# Binder replacements in a nanobody against ribosomal protein uL29

Our target was large ribosomal subunit protein uL29 from Candidatus Jorgensenbacteria.

Target sequence: MKKNEFKEFKSKPLAELERAIADLEEKGAVLKLDVASGKIKSLKELRAVRKSIAQINTLITQKSAIARQDK

Starting nanobody, numbered sequentially along the chain: QVQLQESGGGLVQAGGSLRLSCATSTHILSTRSMAWFRQAPGKEREFVAVLYRTGGITDYANSVKNRFTISRDNAKNTVYLQMNSLKPEDTAVYYCAAGRRGSRPYDVSGVANWGQGTQVTVSS

Here is the predicted structure of the unmutated complex.
């Protein structure tokens, strides 16, 4: 995802990050089927979706680790 | 049967703001991606904005990014499009759309249900 979009996600609570993952996984599933059916231009979008999922999962892990440390 | 009713269109000066509303006849906002499209005279209907099913992700056409904001109010069964910094190029009929599950809601072919449209005219 773009730098400005990523900054917005960094400040979001865990529940919103989890909703974003759910939506991105559904978007990715549609794009994966498109690529399998030969829609090659969907491959760039699929890679961008996968990158966004990885970035948001990293944020979830970081926020969860901080919460455990503060206990 | 899903029914979508747009409102809030009108005439506005360039640089102005307008908020479109899309009332739904059923509780579909938590089960569908919701989108706005627009169509200028003599042009194809084009994607404007989408709010994905859980409300966790939005996407925008490059031409409206940072000026338009899609949102929803599930209690009112309503989707909104806040349009700021309007330009004459934004003049079009704006359509509310409900996406088909398993399809791309930012493509016309991925839309299951359309509203009737509301005219937005931006004068210079």
């Amino acid at each position: 995802m773009k730098k400005n979009e990523f900054k917005e996600f960094k400040s979001k609570p865990l529940a919103e990050l989890e909703r974003a993952i759910a939506d991105l996984e559904e978007k990715g599933a549609v794009l994966k089927l498109d690529v399998a059916s030969g829609k090659i231009k969907s491959l760039k979008e699929l890679r961008a979706v996968r990158k966004s999922i990885a970035q948001i999962n990293t944020l979830i892990t970081q926020k969860s680790a901080i919460a455990r440390q503060d206990k | 049967q899903v029914q979508l009713q747009e409102s809030g269109g009108g005439l506005v000066q360039a640089g102005g703001s307008l908020r479109l509303s899309c009332a739904t006849s059923t509780h579909i906002l938590s089960t569908r991606s919701m989108a706005w499209f627009r169509q200028a005279p003599g042009k194809e209907r084009e994607f404007v904005a989408v709010l994905y099913r859980t409300g966790g992700i939005t996407d925008y056409a490059n031409s409206v990014k940072n000026r338009f904001t899609i949102s929803r109010d599930n209690a009112k069964n309503t989707v909104y499009l806040q349009m700021n910094s309007l330009k004459p190029e934004d003049t079009a009929v704006y359509y509310c759309a409900a996406g088909r599950r398993g399809s791309r809601p930012y493509d016309v072919s991925g839309v299951a249900n359309w509203g009737q449209g509301t005219q937005v005219t931006v004068s210079s």

Every structure and binding outcome here came from computational prediction, and none was measured.

## G55L and I57V

The binder with G55L and I57V was predicted to fall far short of the running best, at this point the starting design. Both positions lay in CDR2. Gly55 had only grazed the target's Asp23, but Ile57 had rested against Phe9, Ala20, Asp23 and Leu24, with its backbone hydrogen-bonded to Asp23. The mutant could not be placed reliably on the target. Valine may have offered too little hydrophobic surface, or leucine may have strained the loop; we could not tell which.

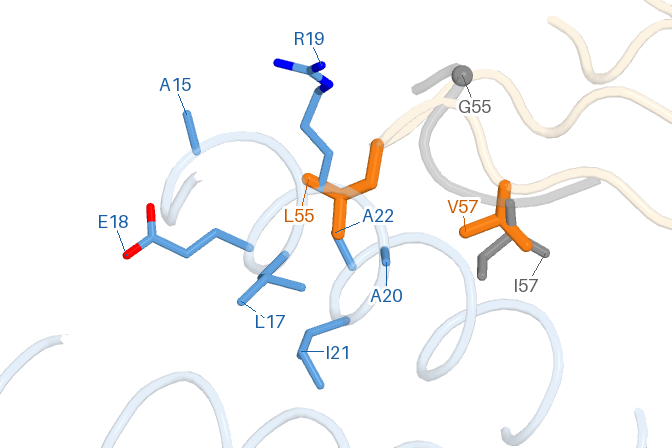
G55L and I57V laid onto the earlier pose near target Arg19, Ala20 and Ala22, with old side chains gray, new ones orange and target residues blue. These views use one predicted model apiece and draw its polar contacts as dashes; the text goes by what most predictions agree on, which may be fewer bonds.

## Y106H

The complex between the target and the Y106H mutant was predicted to bind less tightly than the running best. In CDR3, Tyr106 had brushed the target's Lys27, Leu31 and Glu45, whereas histidine held no lasting contact. The binder's Arg104 traded its salt bridge with Asp34 for one with Glu45 and moved away from Lys39, and Ile57 lost touch with Phe9. So a marginal residue may have been helping to position its more important partners.

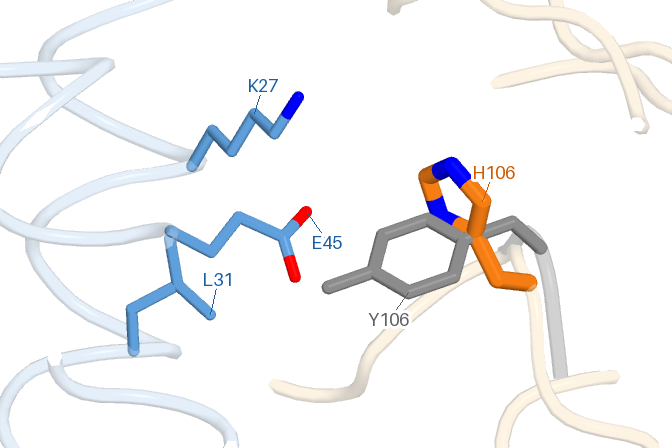
Y106H beside target Lys27, Leu31 and Glu45.

## Y52H, R53H, G56Y and I57V

With Y52H, R53H, G56Y and I57V together, predicted affinity for the target dropped sharply. Consider what these CDR2 residues had been doing. Tyr52 lay against the target's Asp23 and Lys27, Arg53 formed a salt bridge with Glu26, and the backbones of Gly56 and Ile57 bonded to Asp23. No dependable complex emerged for the mutant. Histidine, being mostly neutral, would be a poor substitute in a salt bridge, but we could not single out any replacement.

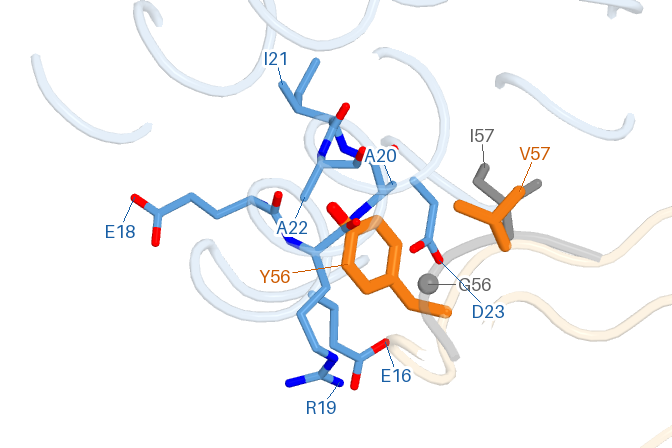
G56Y and I57V laid onto the earlier pose near target Glu16, Arg19, Ala20 and Asp23.

## Y52N

Against the running best, Y52N likely lost on binding by a wide margin in the predictions. Here we had a single replacement to interpret. The tyrosine ring had covered the target's Asp23 and Lys27, and with asparagine the binder found no convincing position. A lysine has a long hydrocarbon stem that can lie along an aromatic ring, and a small polar amide probably could not supply that surface.

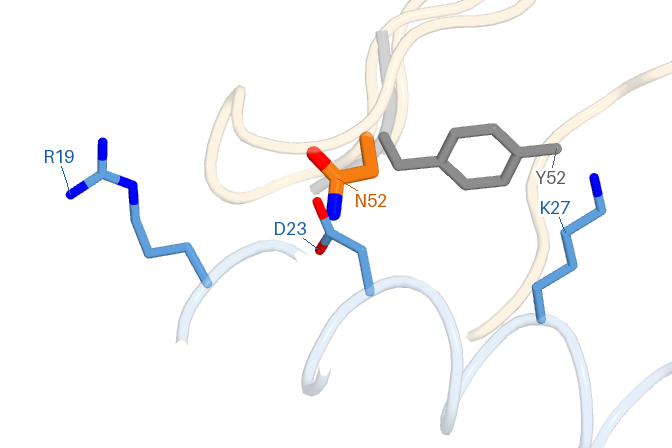
Y52N laid onto the earlier pose beside target Arg19, Asp23 and Lys27.

## Y52F, G102S, R104K and Y106F

The binder with Y52F, G102S, R104K and Y106F was predicted to underperform the running best badly. On paper these were conservative replacements, yet the modelled arrangement became unreliable. In CDR3, Arg104 had leaned on the target's Val30, paired with Asp34 and hydrogen-bonded to Ser42, while Gly102 and Tyr106 made only glancing contact. Lysine keeps arginine's charge but not its broad hydrogen-bonding group, and both tyrosines lost their hydroxyls. Any of the changes might have contributed.

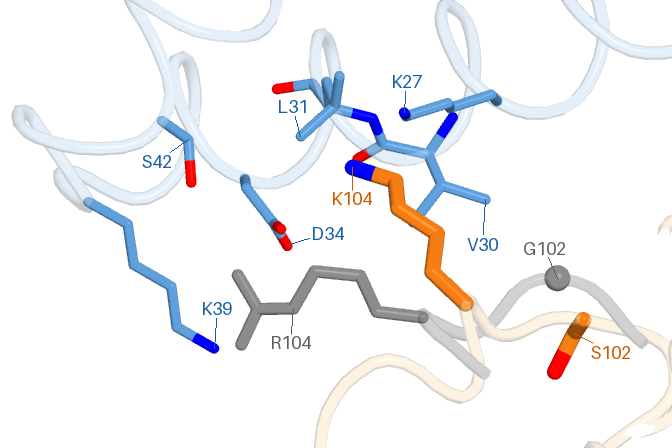
G102S and R104K laid onto the earlier pose near target Val30, Asp34, Lys39 and Ser42.

## G102S

The complex with the G102S mutant was expected to be much weaker than the running best. Gly102 had merely skimmed the target's Val30, yet serine left the binder without a trustworthy placement. That faint contact hardly explained the result; perhaps CDR3 needed glycine's backbone freedom or its lack of bulk. Notice that this replacement alone could have accounted for the previous mutant's loss, which left the other replacements there unjudged.

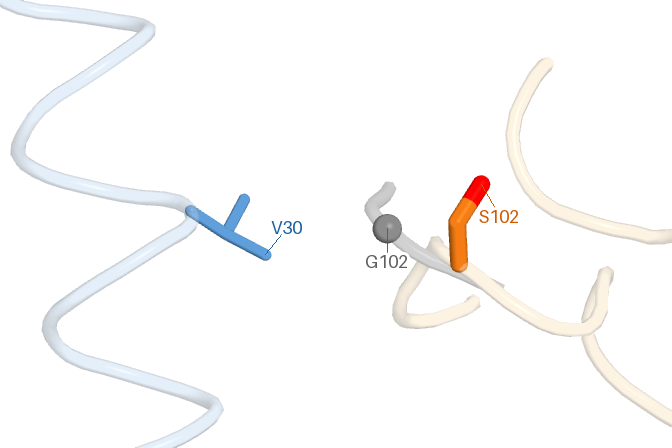
G102S beside target Val30.

## I57Y

The I57Y mutant's predicted affinity increased, and it became the running best. Tyrosine kept the contacts with the target's Phe9 and Leu24 and the backbone hydrogen bond to Asp23, but gave up isoleucine's packing against Ala20 and Asp23. The contacts alone therefore did not explain the gain. An aromatic ring may simply have fitted well against the hydrophobic Phe9 and Leu24.

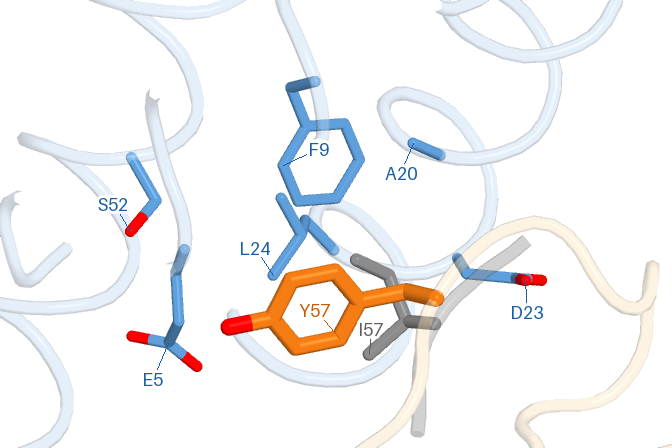
I57Y among target Glu5, Phe9, Ala20, Asp23 and Leu24.

## Y52W and T54Q

Against the running best, now carrying Tyr57, Y52W with T54Q was a likely heavy loser on predicted binding. Tyr52 had covered the target's Asp23 and Lys27, and Thr54 had nestled against Arg19 and Asp23, hydrogen-bonding to both. With two larger side chains in CDR2, the prediction did not settle on a credible complex, so we had no new contacts to explain the loss.

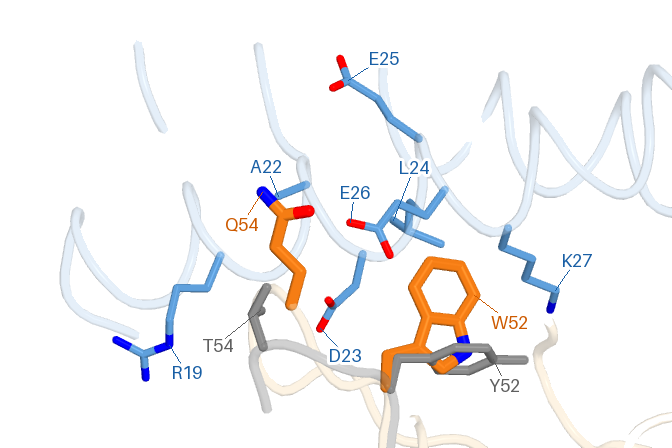
Y52W and T54Q laid onto the earlier pose near target Arg19, Asp23, Glu26 and Lys27.

## G56S

The binder with G56S was predicted to underperform the running best. Serine preserved glycine's backbone bond to the target's Asp23, added a hydrogen bond to Arg19, and settled against Arg19 and Ala20. The binder's Tyr57 also picked up contact with Asp23. The new contacts did not account for the result, a useful reminder that touching more of the target need not improve a design.

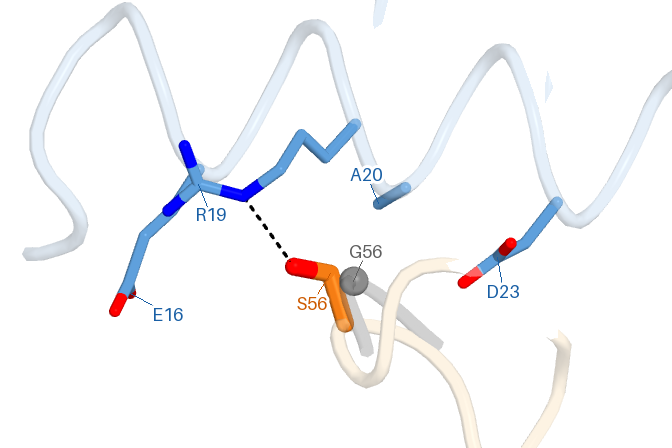
G56S beside target Glu16, Arg19, Ala20 and Asp23.

## Y52W and G99I

The complex with the Y52W and G99I mutant was predicted to bind more tightly than the running best, and we carried both replacements forward. Tryptophan retained the contacts with the target's Asp23 and Lys27 and extended to Glu26, plausibly because its larger ring covered more of the helix. Elsewhere, the binder's Tyr57 gained contact with Asp23, and Tyr106 lost a hydrogen bond to Glu45. Position 99, in CDR3, had no persistent target contact as either glycine or isoleucine. We could not divide the credit between the two replacements.

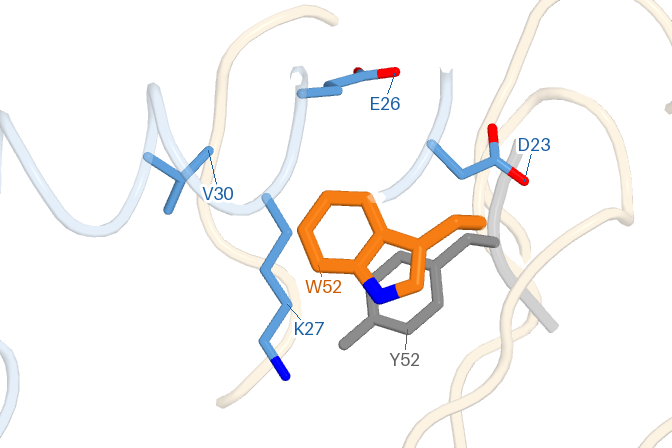
Y52W beside target Asp23, Glu26, Lys27 and Val30.

## T54Q

The T54Q mutant's predicted affinity was about maintained, and the running best kept its threonine. Glutamine still lay against the target's Arg19 and Asp23 and kept the backbone bond to Asp23, but lost threonine's side-chain hydrogen bonds. Those bonds were apparently dispensable here.

Now recall that Trp52 and Gln54 had fared very poorly together earlier. This mutant differed from that one only by Ile99. So Ile99 mattered in this setting without touching the target, perhaps by steadying the binder's loops.

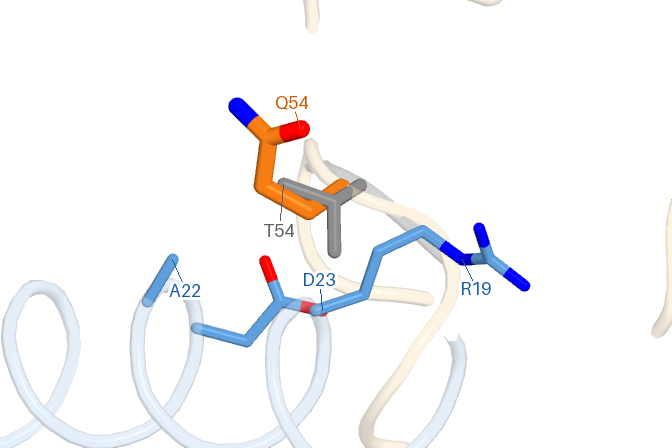
T54Q beside target Arg19, Ala22 and Asp23.

## W52D and G56Q

Against the running best, W52D with G56Q likely lost a great deal of predicted binding. Trp52 had spanned the target's Asp23, Glu26 and Lys27, and Gly56 had bonded to Asp23 through its backbone. The mutant had no well-defined position on the target. Aspartate removed the ring and would have brought negative charge near two acidic residues, although glutamine might also have crowded the loop.

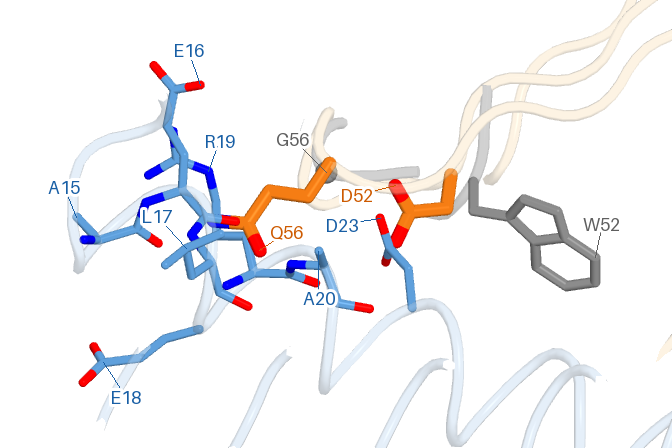
W52D and G56Q laid onto the earlier pose near target Glu16, Arg19, Ala20 and Asp23.

## W52H and D59W

The binder with W52H and D59W was predicted to trail the running best by a long way. Both original CDR2 residues had engaged the target's Lys27, Trp52 with its ring and Asp59 through a salt bridge. The mutant shrank the ring and removed the charge, and its placement became too uncertain to interpret. Weakening both holds on that lysine was a plausible cause, but their separate effects remained unknown.

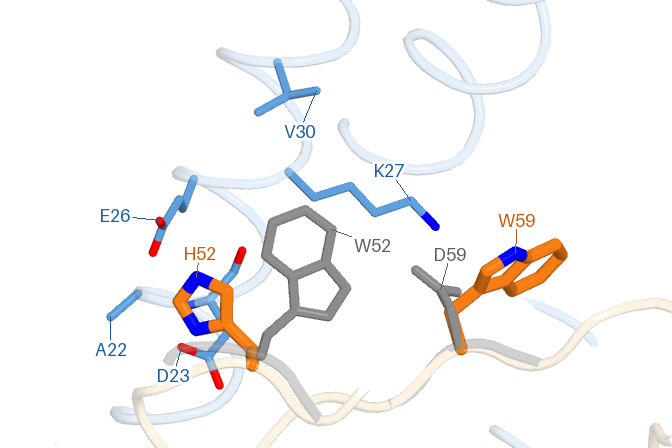
W52H and D59W laid onto the earlier pose near target Asp23, Glu26, Lys27 and Val30.

## Y57P

The complex with the Y57P mutant was predicted to bind far less tightly than the running best. In that design, Tyr57 lay against the target's Phe9, Asp23 and Leu24, hydrogen-bonded to Glu5, and bonded to Asp23 through its backbone. Proline yielded no reliable binding arrangement. It has no backbone amide hydrogen to donate and it constrains the chain, so it probably disrupted the grip on Asp23 while also reaching less of the hydrophobic patch.

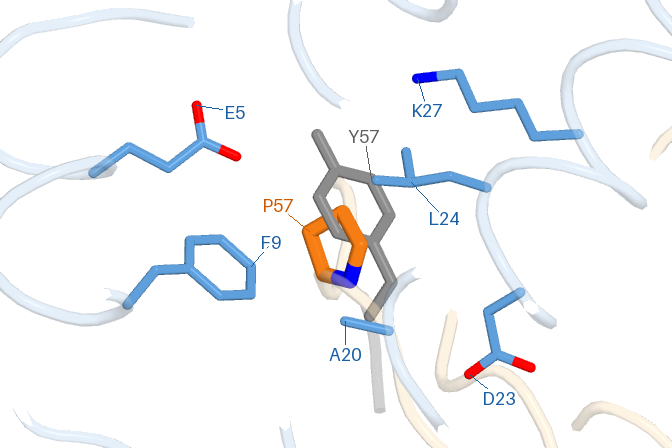
Y57P laid onto the earlier pose among target Glu5, Phe9, Asp23 and Leu24.

## W52F and R104S

The predicted affinity of the W52F and R104S mutant decreased greatly. This time we did have a complex to inspect. Phenylalanine still met the target's Asp23 and Lys27 but no longer reached Glu26. Serine lost arginine's packing and salt bridge with Asp34 and only brushed Val30, and the binder's Tyr57 let go of Glu5 and Phe9. Removing the positive charge near the target's Lys39 evidently did not compensate. Both loops lost contacts, so we could not blame either replacement alone.

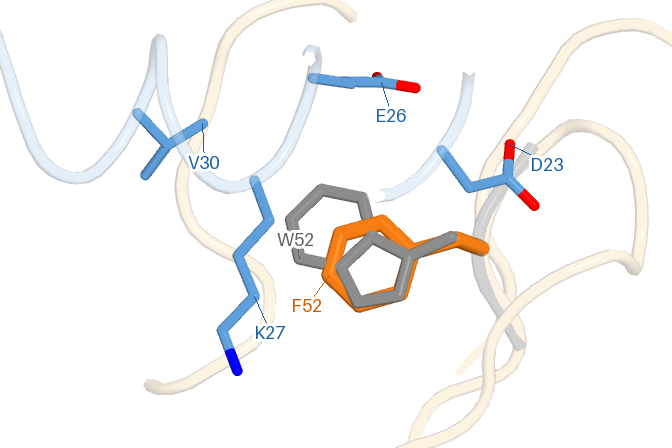
W52F beside target Asp23, Glu26, Lys27 and Val30.

## T54Q, G56S, Y57I and S103G

Against the running best, T54Q, G56S, Y57I and S103G together likely won on predicted binding, and all four were carried forward. Gln54 again gave up threonine's side-chain hydrogen bonds while staying against the target's Arg19 and Asp23. Ser56 met Arg19 and Ala20 and now hydrogen-bonded to Glu16. Ile57 released Glu5 and Phe9 but regained Ala20, keeping Asp23 and Leu24. Position 103 grazed Val30 both before and after. Meanwhile, the binder's Trp52 reached Val30, and the backbone of Arg53 bonded to Asp23.

Remember that T54Q alone had tied, G56S alone had lost, and tyrosine had once beaten isoleucine at position 57. The combination may have seated CDR2 differently along the helix, but no single replacement could claim the gain.

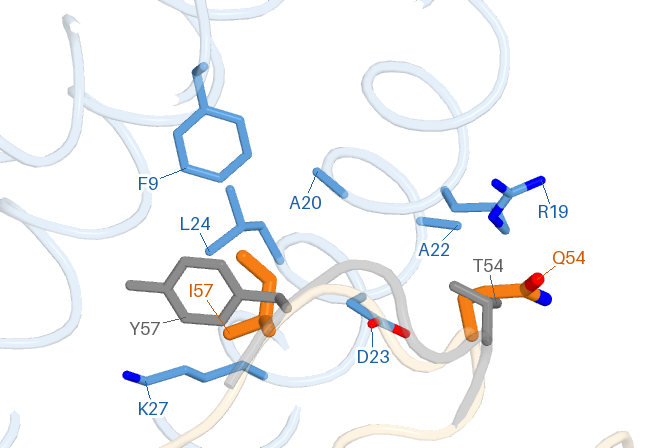
T54Q and Y57I near target Phe9, Arg19, Ala20, Asp23 and Leu24.

## Q54K

The binder with Q54K was predicted to roughly match the running best, so Gln54 stayed. Lysine kept the contacts with the target's Arg19 and Asp23, including the backbone bond, and also touched Ala22. The binder's Arg53 additionally came to rest against Glu26. The new positive charge formed no salt bridge, and the position appeared to tolerate quite different polar side chains.

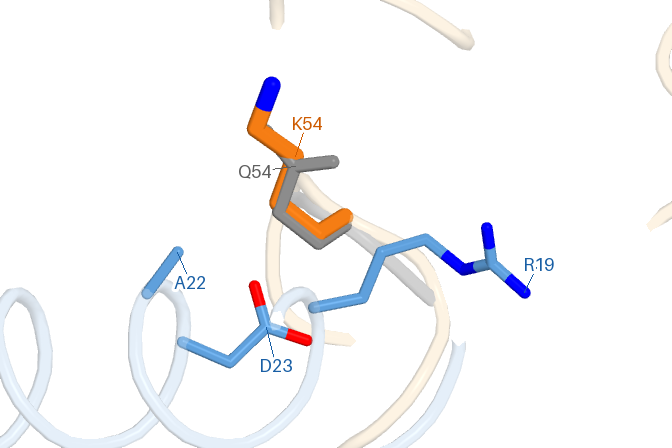
Q54K beside target Arg19, Ala22 and Asp23.

## What the target wants from a binder

The best design overall carried Y52W, T54Q, G56S, G99I and S103G, with position 57 back at isoleucine. It was predicted to bind far better than the start, with a confidently modelled interface.

Final sequence: QVQLQESGGGLVQAGGSLRLSCATSTHILSTRSMAWFRQAPGKEREFVAVLWRQGSITDYANSVKNRFTISRDNAKNTVYLQMNSLKPEDTAVYYCAAIRRGGRPYDVSGVANWGQGTQVTVSS

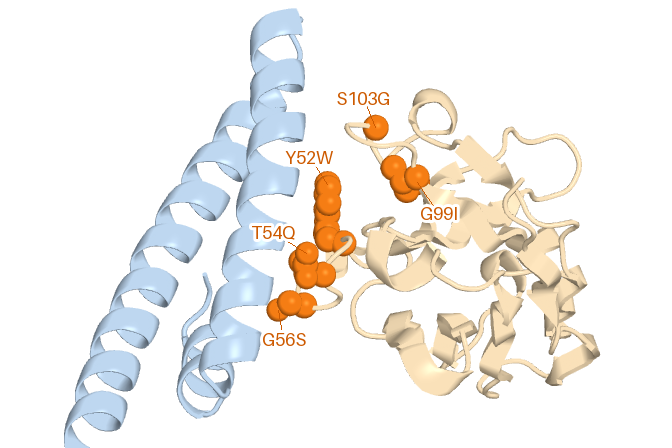
The whole final complex, with the target pale blue, the binder pale orange and side chains that differ from the start as orange spheres.

So what did the predictions favor? Above all, they favored a CDR2 loop wrapped around the target's Asp23, with the backbone of binder residues 53 through 57 hydrogen-bonding to it. Position 52 did best with a large aromatic side chain, finally a tryptophan spanning Asp23, Glu26, Lys27 and Val30. Position 57 suited isoleucine or tyrosine against Leu24, depending on the surrounding residues. Position 54 accepted threonine, glutamine or lysine in the later designs, while serine at 56 appeared in an improved design only alongside other replacements.

The favored designs also kept complementary charges: binder Arg53 with target Glu26, Asp59 with Lys27, and Arg104 with Asp34, although none was tested alone. They retained Gly102 and Tyr106 in CDR3, and the later ones carried Ile99, despite little or no target contact at these positions.

The predictions argued most clearly against asparagine at 52, proline at 57 and serine at 102, and less severely against histidine at 106. Bulky residues at 55 or 56, valine at 57, and histidine, aspartate or phenylalanine at 52 appeared only in losing combinations, so they remained suspects without individual verdicts.